Scientist: The starting design is a 69-residue minibinder with this sequence: NLLYELVQPVKKADSLNKEELEEALKYVENLRERFKKIAGFVDKYTYETFEIQYKAFKKKIIRKIKEKQ

Its target is the MD-2-related lipid-recognition domain-containing protein from Zophobas morio: MPIPNPKIIFAIIYFSYMISVRATNVTQCTLFTDVPVPDNVEIGNCDEPPCIVPINSTINIAMNFTSPRTLGNIFPIAIGDTFNSVINFPLEEEDACDGIVNTECPLEEGEDVEYKSQISVSSDFGEIYFSLEYYLFDRDAENFFECFKVDIQMVLTD

Predicted starting complex, target first:
Amino acid sequence: MPIPNPKIIFAIIYFSYMISVRATNVTQCTLFTDVPVPDNVEIGNCDEPPCIVPINSTINIAMNFTSPRTLGNIFPIAIGDTFNSVINFPLEEEDACDGIVNTECPLEEGEDVEYKSQISVSSDFGEIYFSLEYYLFDRDAENFFECFKVDIQMVLTD
Amino acid sequence: NLLYELVQPVKKADSLNKEELEEALKYVENLRERFKKIAGFVDKYTYETFEIQYKAFKKKIIRKIKEKQ
């Protein structure tokens, strides 16, 4: 029987470790400082903010959170805060339950949730820098229960 | 724009005294009344998003007022 090569074993372990580190360094939202940050946030191709995003592209957001209670009526809100303007980014999913990929609404207290969302950013903004605050709103309790903040730098495409 | 104006008192809420918070609440109510005048010209998502943000921001200001009683 062949004996495993120890260099191959070390390479597999090292490679697995490198693959598991993909979270984006997001921060707490500023409009509501008592809303918990998701357990993990991944913004496509971004480790350390500001996240560099080409104009006319999509910001892909994946996040994990623990449901704080029964939640069945969730509304997502994306706020972009620039130097002198604040806007809402239109979201394709008006019902955040449609972005849940590992389970379904209604969510139960303590349930681990994998949530995905996309923000399309128009070229009309140019190469702006903005702070993105992404919120999940409980329509029944009328409060936010998850949010994160990340800085975005839009760039022209090459 | 109305969202920019709405956000300003919320950003400052933690540092305002009770009288300033009461004025901020009046300001937020005025912004909502101004939004109502244009509500027929905005799409459904914009309308719902503004209304939700108004409710949440108002709730924060009211909570801050109660904390100073």

How does the binder sit?

Colleague: Helix 3 lies across the target's strands, covering F75, I77, F137 and F144, and reaches F32 in a neighbouring loop. Helix 1 meets target L31 and the stretch from N84 to N88. Salt bridges flank this largely hydrophobic patch. All the structures and effects on binding here are computed, so they are plausible guesses rather than measurements. Each variant is compared with the reference, the best design so far.

Scientist: Binder A56, in helix 3, rests against target F32 and F144. Does A56W gain or lose affinity?

Colleague: It loses a great deal of predicted affinity. Tryptophan keeps both partners and reaches target T33, while contacts rearrange along both helices. The large ring probably disturbs a close fit.

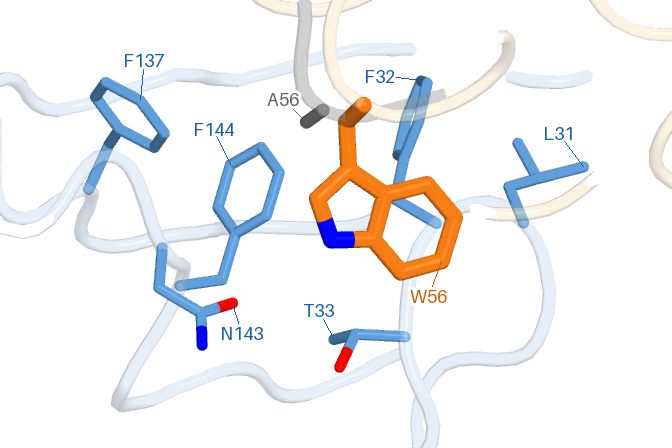
A56W near target F32, T33 and F144, with the old side chain gray, the new one orange and target residues blue. The close-ups each come from a single predicted structure, whose polar contacts are dashed; only those that persist from model to model count as bonds in the text.

Scientist: In helix 1, K11 touches target L31 and pairs with D81; in helix 3, K55 pairs with target E142. Do K11H and K55Q together weaken or strengthen binding?

Colleague: They weaken predicted binding sharply, leaving no reliable placement for the binder. Removing both positive charges may cost the salt bridges, though neither swap can be blamed individually.

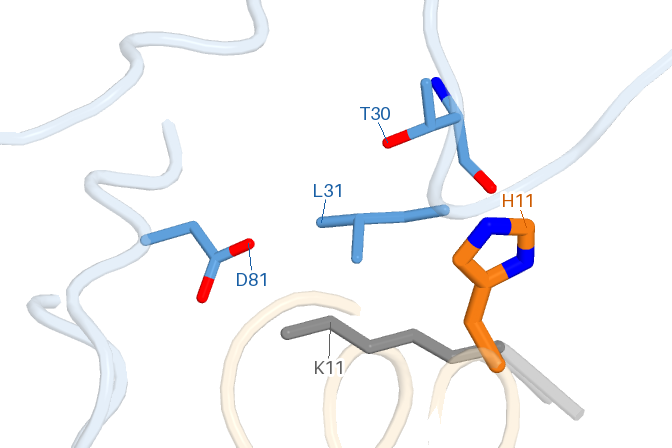
K11H beside target T30, L31 and D81.

Scientist: L3, in helix 1, lies against target V86, I87 and N88. How would you categorise L3P?

Colleague: As affinity-neutral in the prediction, so the reference stays. Proline has no lasting contact with the target, and the binder sits differently. The contacts don't explain why that is tolerated.

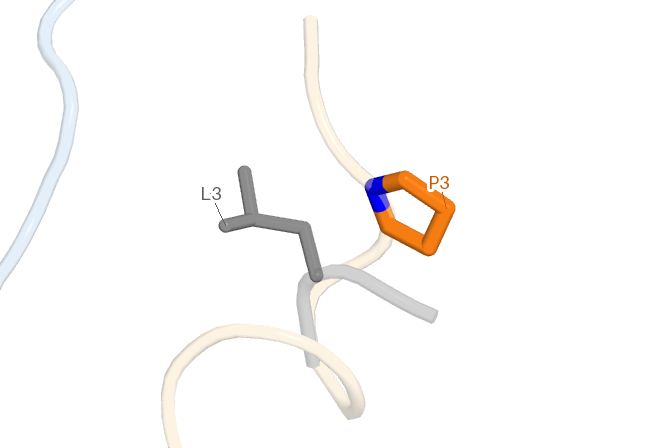
L3P, with the old binder laid onto the new pose and no target residue near enough to draw.

Scientist: Y4 in helix 1 touches target N84, S85 and V86, and Y45 in helix 3 touches target F75, P90 and E94. What is the impact of Y4F with Y45H?

Colleague: Computed binding strength decreases. F4 keeps the same partners, while H45 touches target F75 and L91 and hydrogen-bonds to the P76 backbone. The altered contacts point toward position 45, but this pair alone cannot settle it.

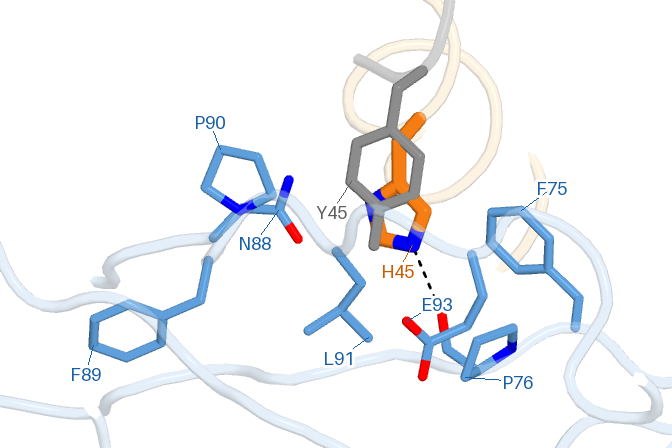
Y45H among target F75, P76, P90 and L91.

Scientist: Back in helix 1, L3 meets target V86 through N88, and V10 meets target L31. Do L3V and V10W undermine what the reference does well?

Colleague: Yes, they are predicted to undermine it. V3 retains only target N88, and W10 just grazes N84. The binder shifts, losing a hydrogen bond from its N1 to the target's V86 backbone. Since position 3 tolerates proline, tryptophan's bulk is the likelier cause, though it isn't isolated.

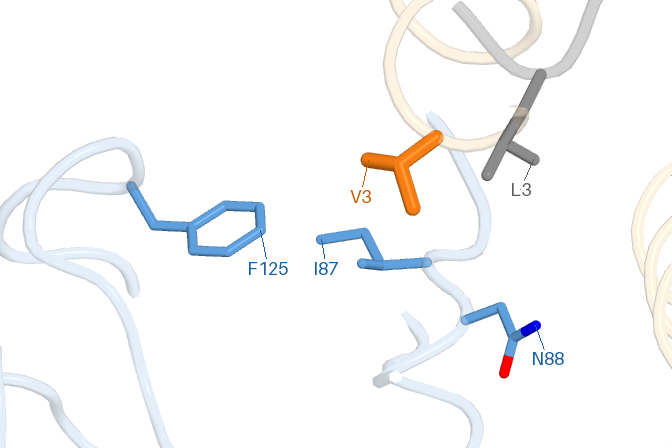
L3V near target I87, N88 and F125, with the old binder laid onto the new pose.

Scientist: R63, late in helix 3, forms a salt bridge with target D34. Does R63H gain or lose affinity?

Colleague: It loses modelled affinity. Histidine finds no steady partner, and the bridge from binder K55 to target E142 also disappears. A shorter, mostly uncharged side chain is probably a poor match for D34.

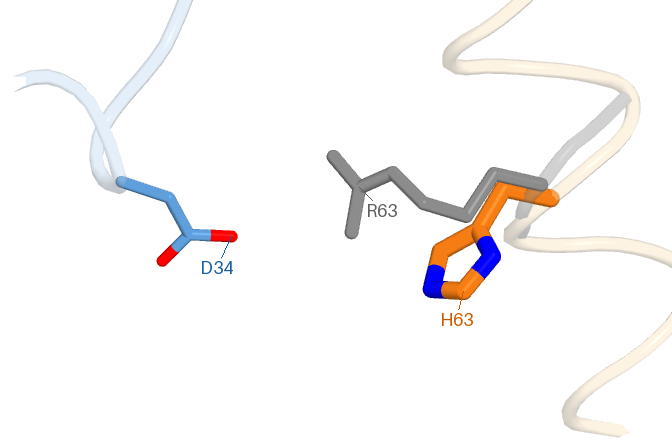
R63H with target D34.

Scientist: D14, in helix 1, only brushes target T33. E48, in helix 3, lies against target F75 and pairs with R139, but sits near the similarly charged E94. Do D14L and E48K weaken or strengthen binding?

Colleague: They are expected to weaken it greatly. The binder's position becomes too uncertain to read contacts from. Lysine might suit target E94, but it would replace attraction to R139 with repulsion. That is a plausible cause, although D14L could contribute.

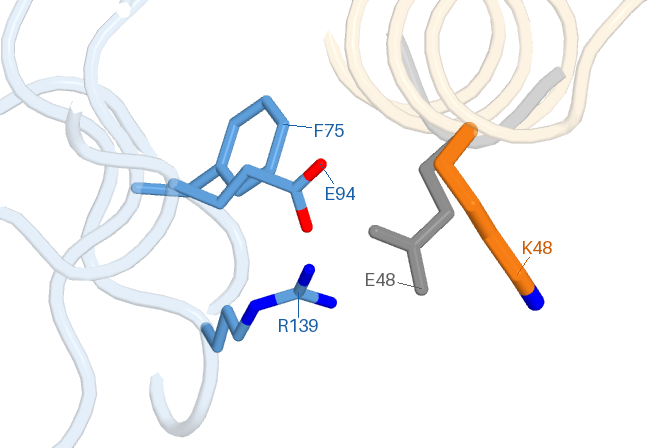
E48K near target F75, E94 and R139, with the variant laid onto the earlier design's pose.

Scientist: Take Y4F alone, where the binder's tyrosine lies along target N84, S85 and V86. Is it affinity-enhancing, affinity-reducing or affinity-neutral?

Colleague: It is predicted to be affinity-neutral, and the swap isn't kept. Phenylalanine touches the same residues, suggesting that the hydroxyl contributes little.

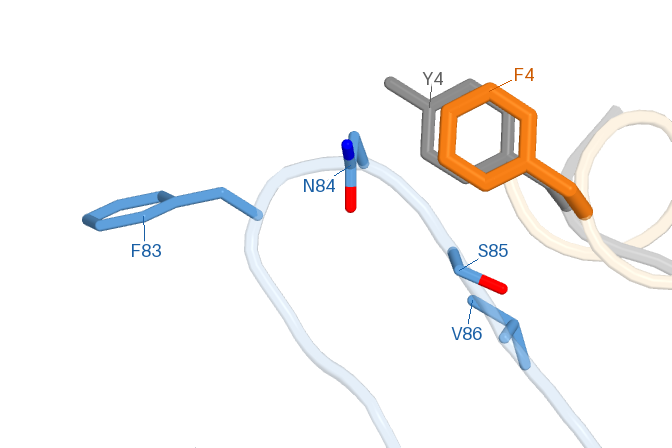
Y4F alongside target F83, N84, S85 and V86.

Scientist: And what is the impact of Y45H alone, replacing the tyrosine that meets target F75, P90 and E94?

Colleague: Modelled binding strength decreases, so this swap probably accounts for the loss when paired with Y4F. Histidine touches target F75, P90 and L91, and hydrogen-bonds to N88 and the P76 backbone. Elsewhere, binder L3 leaves target I87 and binder Q53 leaves target I77. The extra hydrogen bonds may not repay the disturbed packing.

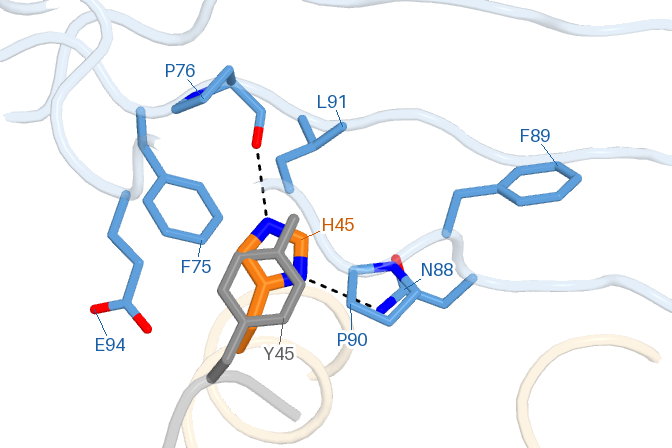
Y45H among target F75, P76, N88, P90 and L91.

Scientist: N1, in the binder's opening loop, hydrogen-bonds to the backbone of target V86. Does N1R undermine the reference?

Colleague: Yes, severely in the prediction, and no dependable bound arrangement emerges. Asparagine's short amide may fasten the binder's end to that strand in a way that long, charged arginine cannot. The starting design remains the reference.

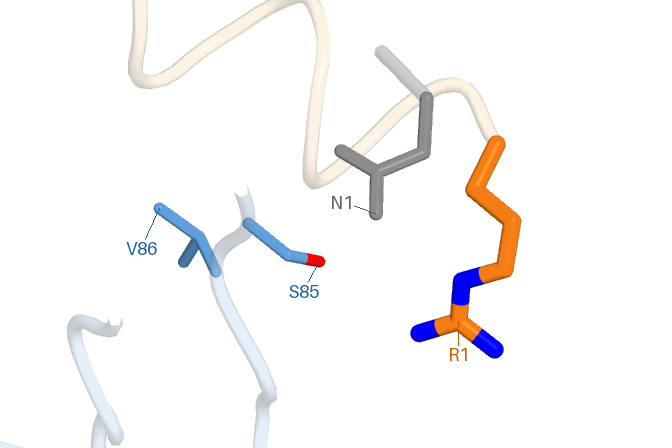
N1R beside target S85 and V86.

Scientist: Q53, in helix 3, touches target I77 and hydrogen-bonds to N88. Does Q53L gain or lose affinity?

Colleague: It gains predicted affinity and becomes the reference. Leucine makes only glancing contact with target F32 and F144, and binder Y45 picks up target L91, while the salt bridges from binder K55 and R63 disappear. A nonpolar side chain that favours helices may suit this hydrophobic neighbourhood, but the contacts alone don't explain the gain.

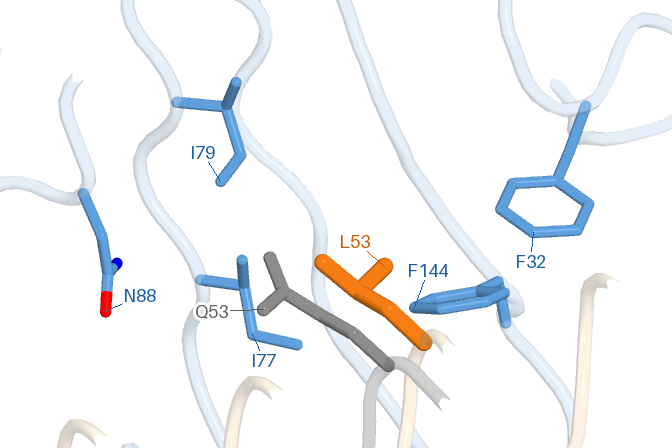
Q53L amid target F32, I77, N88 and F144.

Scientist: In this reference, binder Y45 touches target F75, N88, P90 and L91 and hydrogen-bonds to the P76 backbone. T49, a turn along helix 3, meets target I77 and N88. Do Y45L and T49I weaken or strengthen binding?

Colleague: They weaken computed binding. L45 touches just target F75 and E94, and I49 lies against target F75 and I77. Binder K59 also loses its hydrogen bond to the target's E142 backbone. Neither new side chain meets target N88 or P90, which may matter, though the two effects can't be separated.

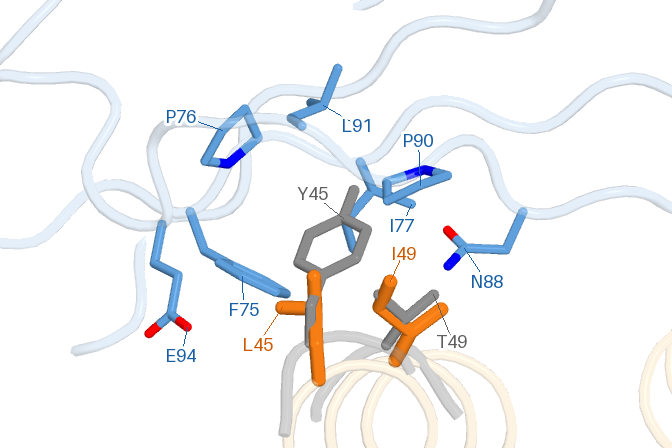
Y45L and T49I near target F75, I77, N88, P90 and E94.

Scientist: Y45I replaces that same tyrosine, and comes with F57Y in helix 3, where phenylalanine rests on target L31 and F32. How would you categorise the pair?

Colleague: As affinity-reducing, by prediction. Y57 keeps both partners, whereas I45 touches only target E94. The lost contacts at 45 are a likely cause, but the added hydroxyl at 57 may also be unwelcome among nonpolar neighbours.

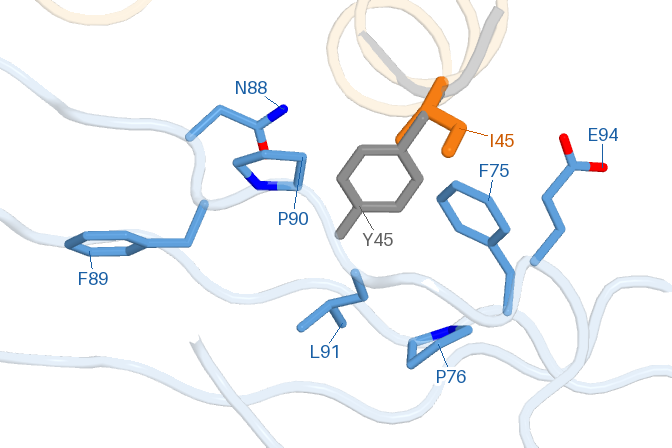
Y45I near target F75, N88, P90 and E94.

Scientist: Binder A56 still faces target F32 and F144. What is the impact of A56V?

Colleague: Predicted binding strength is essentially unaffected, so alanine stays. Valine meets the same two rings, and binder K55 regains its salt bridge with target E142. There seems to be room for a little more bulk, although tryptophan looks too large in the starting design.

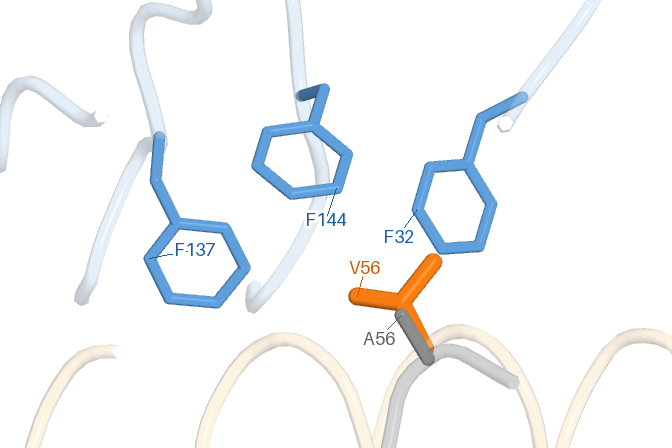
A56V facing target F32, F137 and F144.

Scientist: K59, in helix 3, hydrogen-bonds to the backbone of target E142. Does K59R undermine what the reference does well?

Colleague: No, it is expected to keep pace, though it isn't adopted. Arginine preserves the hydrogen bond and adds a salt bridge with E142. Competition from water may leave that charge pair with little net value.

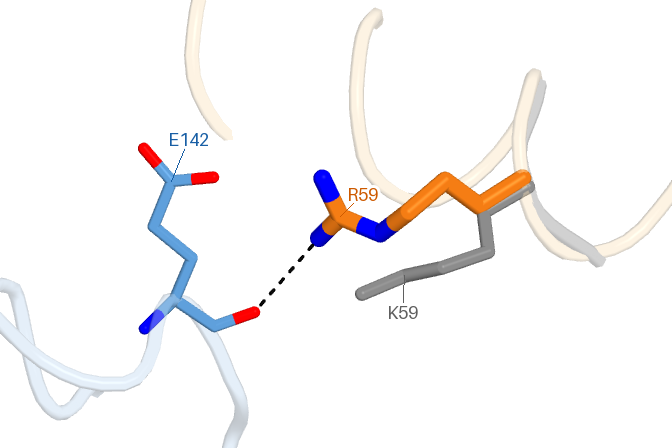
K59R beside target E142.

Scientist: K44, in helix 3, has no regular partner on the target. Does K44R gain or lose affinity?

Colleague: Neither; modelled affinity is conserved, and lysine stays. Arginine forms a salt bridge with target E94, so again an added charge pair brings no clear benefit.

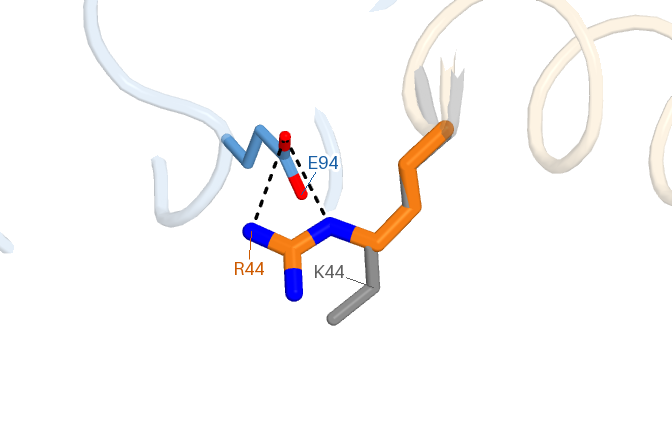
K44R beside target E94.

Scientist: Binder Y45 still lies among target F75, P76, N88, P90 and L91, and binder F57 against target L31 and F32. Do Y45N and F57I weaken or strengthen binding?

Colleague: They strengthen predicted binding, and both join Q53L in the reference. N45 touches target P90 and hydrogen-bonds to N88, as binder T46 now does too. I57 keeps target F32. A compact polar network around N88 may help, but H45 makes similar bonds in the starting design and fares worse. Asparagine's smaller size or isoleucine's fit could be the difference, so neither swap earns the credit alone.

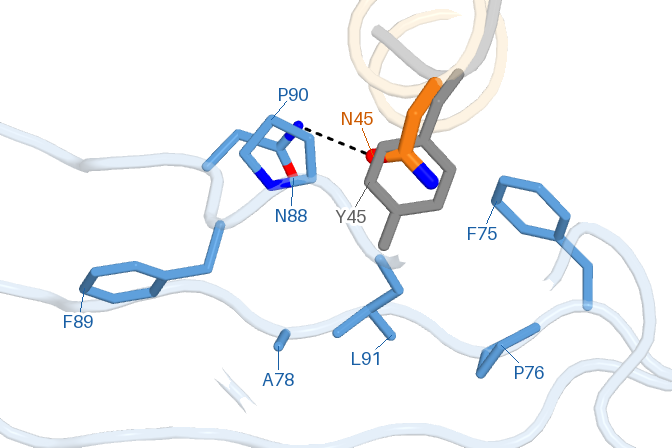
Y45N among target F75, P76, N88 and P90.

Scientist: V10, in helix 1, touches target L31. T49, in helix 3, touches target I77 and N88, and now hydrogen-bonds to the latter. How would you categorise V10A with T49V?

Colleague: As affinity-enhancing in the prediction, and both are kept. A10 still reaches target L31. V49 gives up the hydrogen bond but keeps target I77 and N88 and adds F75. Target E94 gains a hydrogen bond from binder N45, loses a salt bridge that binder K44 makes in the preceding reference, and lies near binder E48 again. Valine has a methyl in place of threonine's hydroxyl, which plausibly suits the hydrophobic strand without isoleucine's extra bulk, though V10A may contribute too.

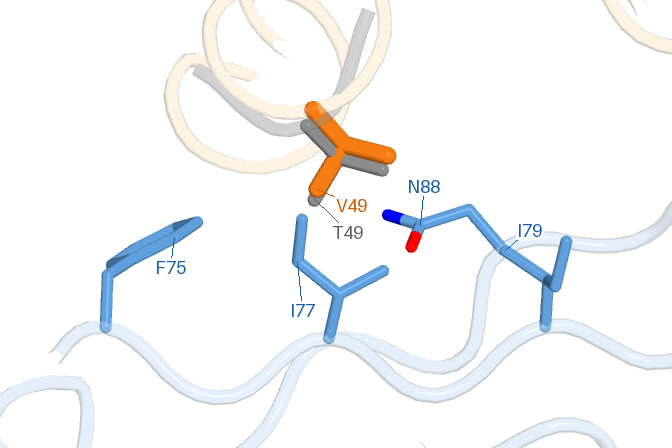
T49V against target F75, I77, I79 and N88.

Scientist: Which design is best overall?

Colleague: The one carrying V10A, Y45N, T49V, Q53L and F57I. It is predicted to bind far better than the start, with a confidently modelled interface. Its sequence is: NLLYELVQPAKKADSLNKEELEEALKYVENLRERFKKIAGFVDKNTYEVFEILYKAIKKKIIRKIKEKQ

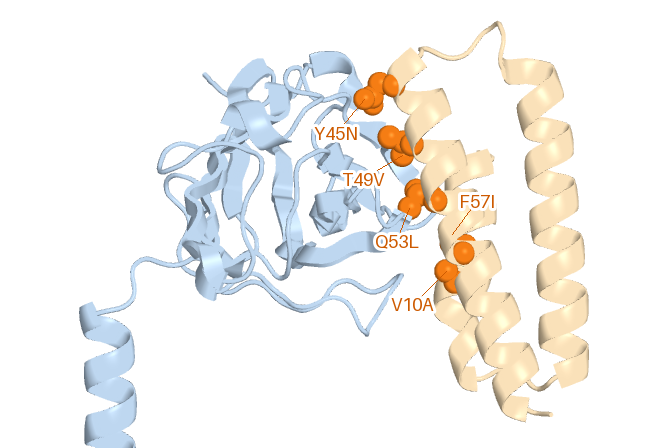
The whole final complex, with the target pale blue, the binder pale orange and side chains that differ from the start as orange spheres.

Scientist: So what does this target want from a binder?

Colleague: The predictions favour a helix with small and medium nonpolar side chains facing the target's hydrophobic patch. Binder V49 and I52 cover target F75 and I77, with I52 also reaching F137 and F144. Binder A56 and I57 meet target F32, and leucine is preferred to glutamine at 53. Beside that patch, short polar side chains at binder 45 and 46 hydrogen-bond to target N88.

On the binder's other contact face, the predictions favour keeping N1 against the target's V86 backbone, an aromatic ring at 4, and small nonpolar residues at 7 and 10 against target L31. They also favour keeping binder K11 and E48 opposite target D81 and R139, though that evidence comes from paired swaps. Extra salt bridges from arginine at 44 or 59 offer little. The predictions discourage tryptophan at 56, arginine at 1 and histidine at 45 or 63, and, less certainly, a bulky ring at 10 or leucine or isoleucine at 45.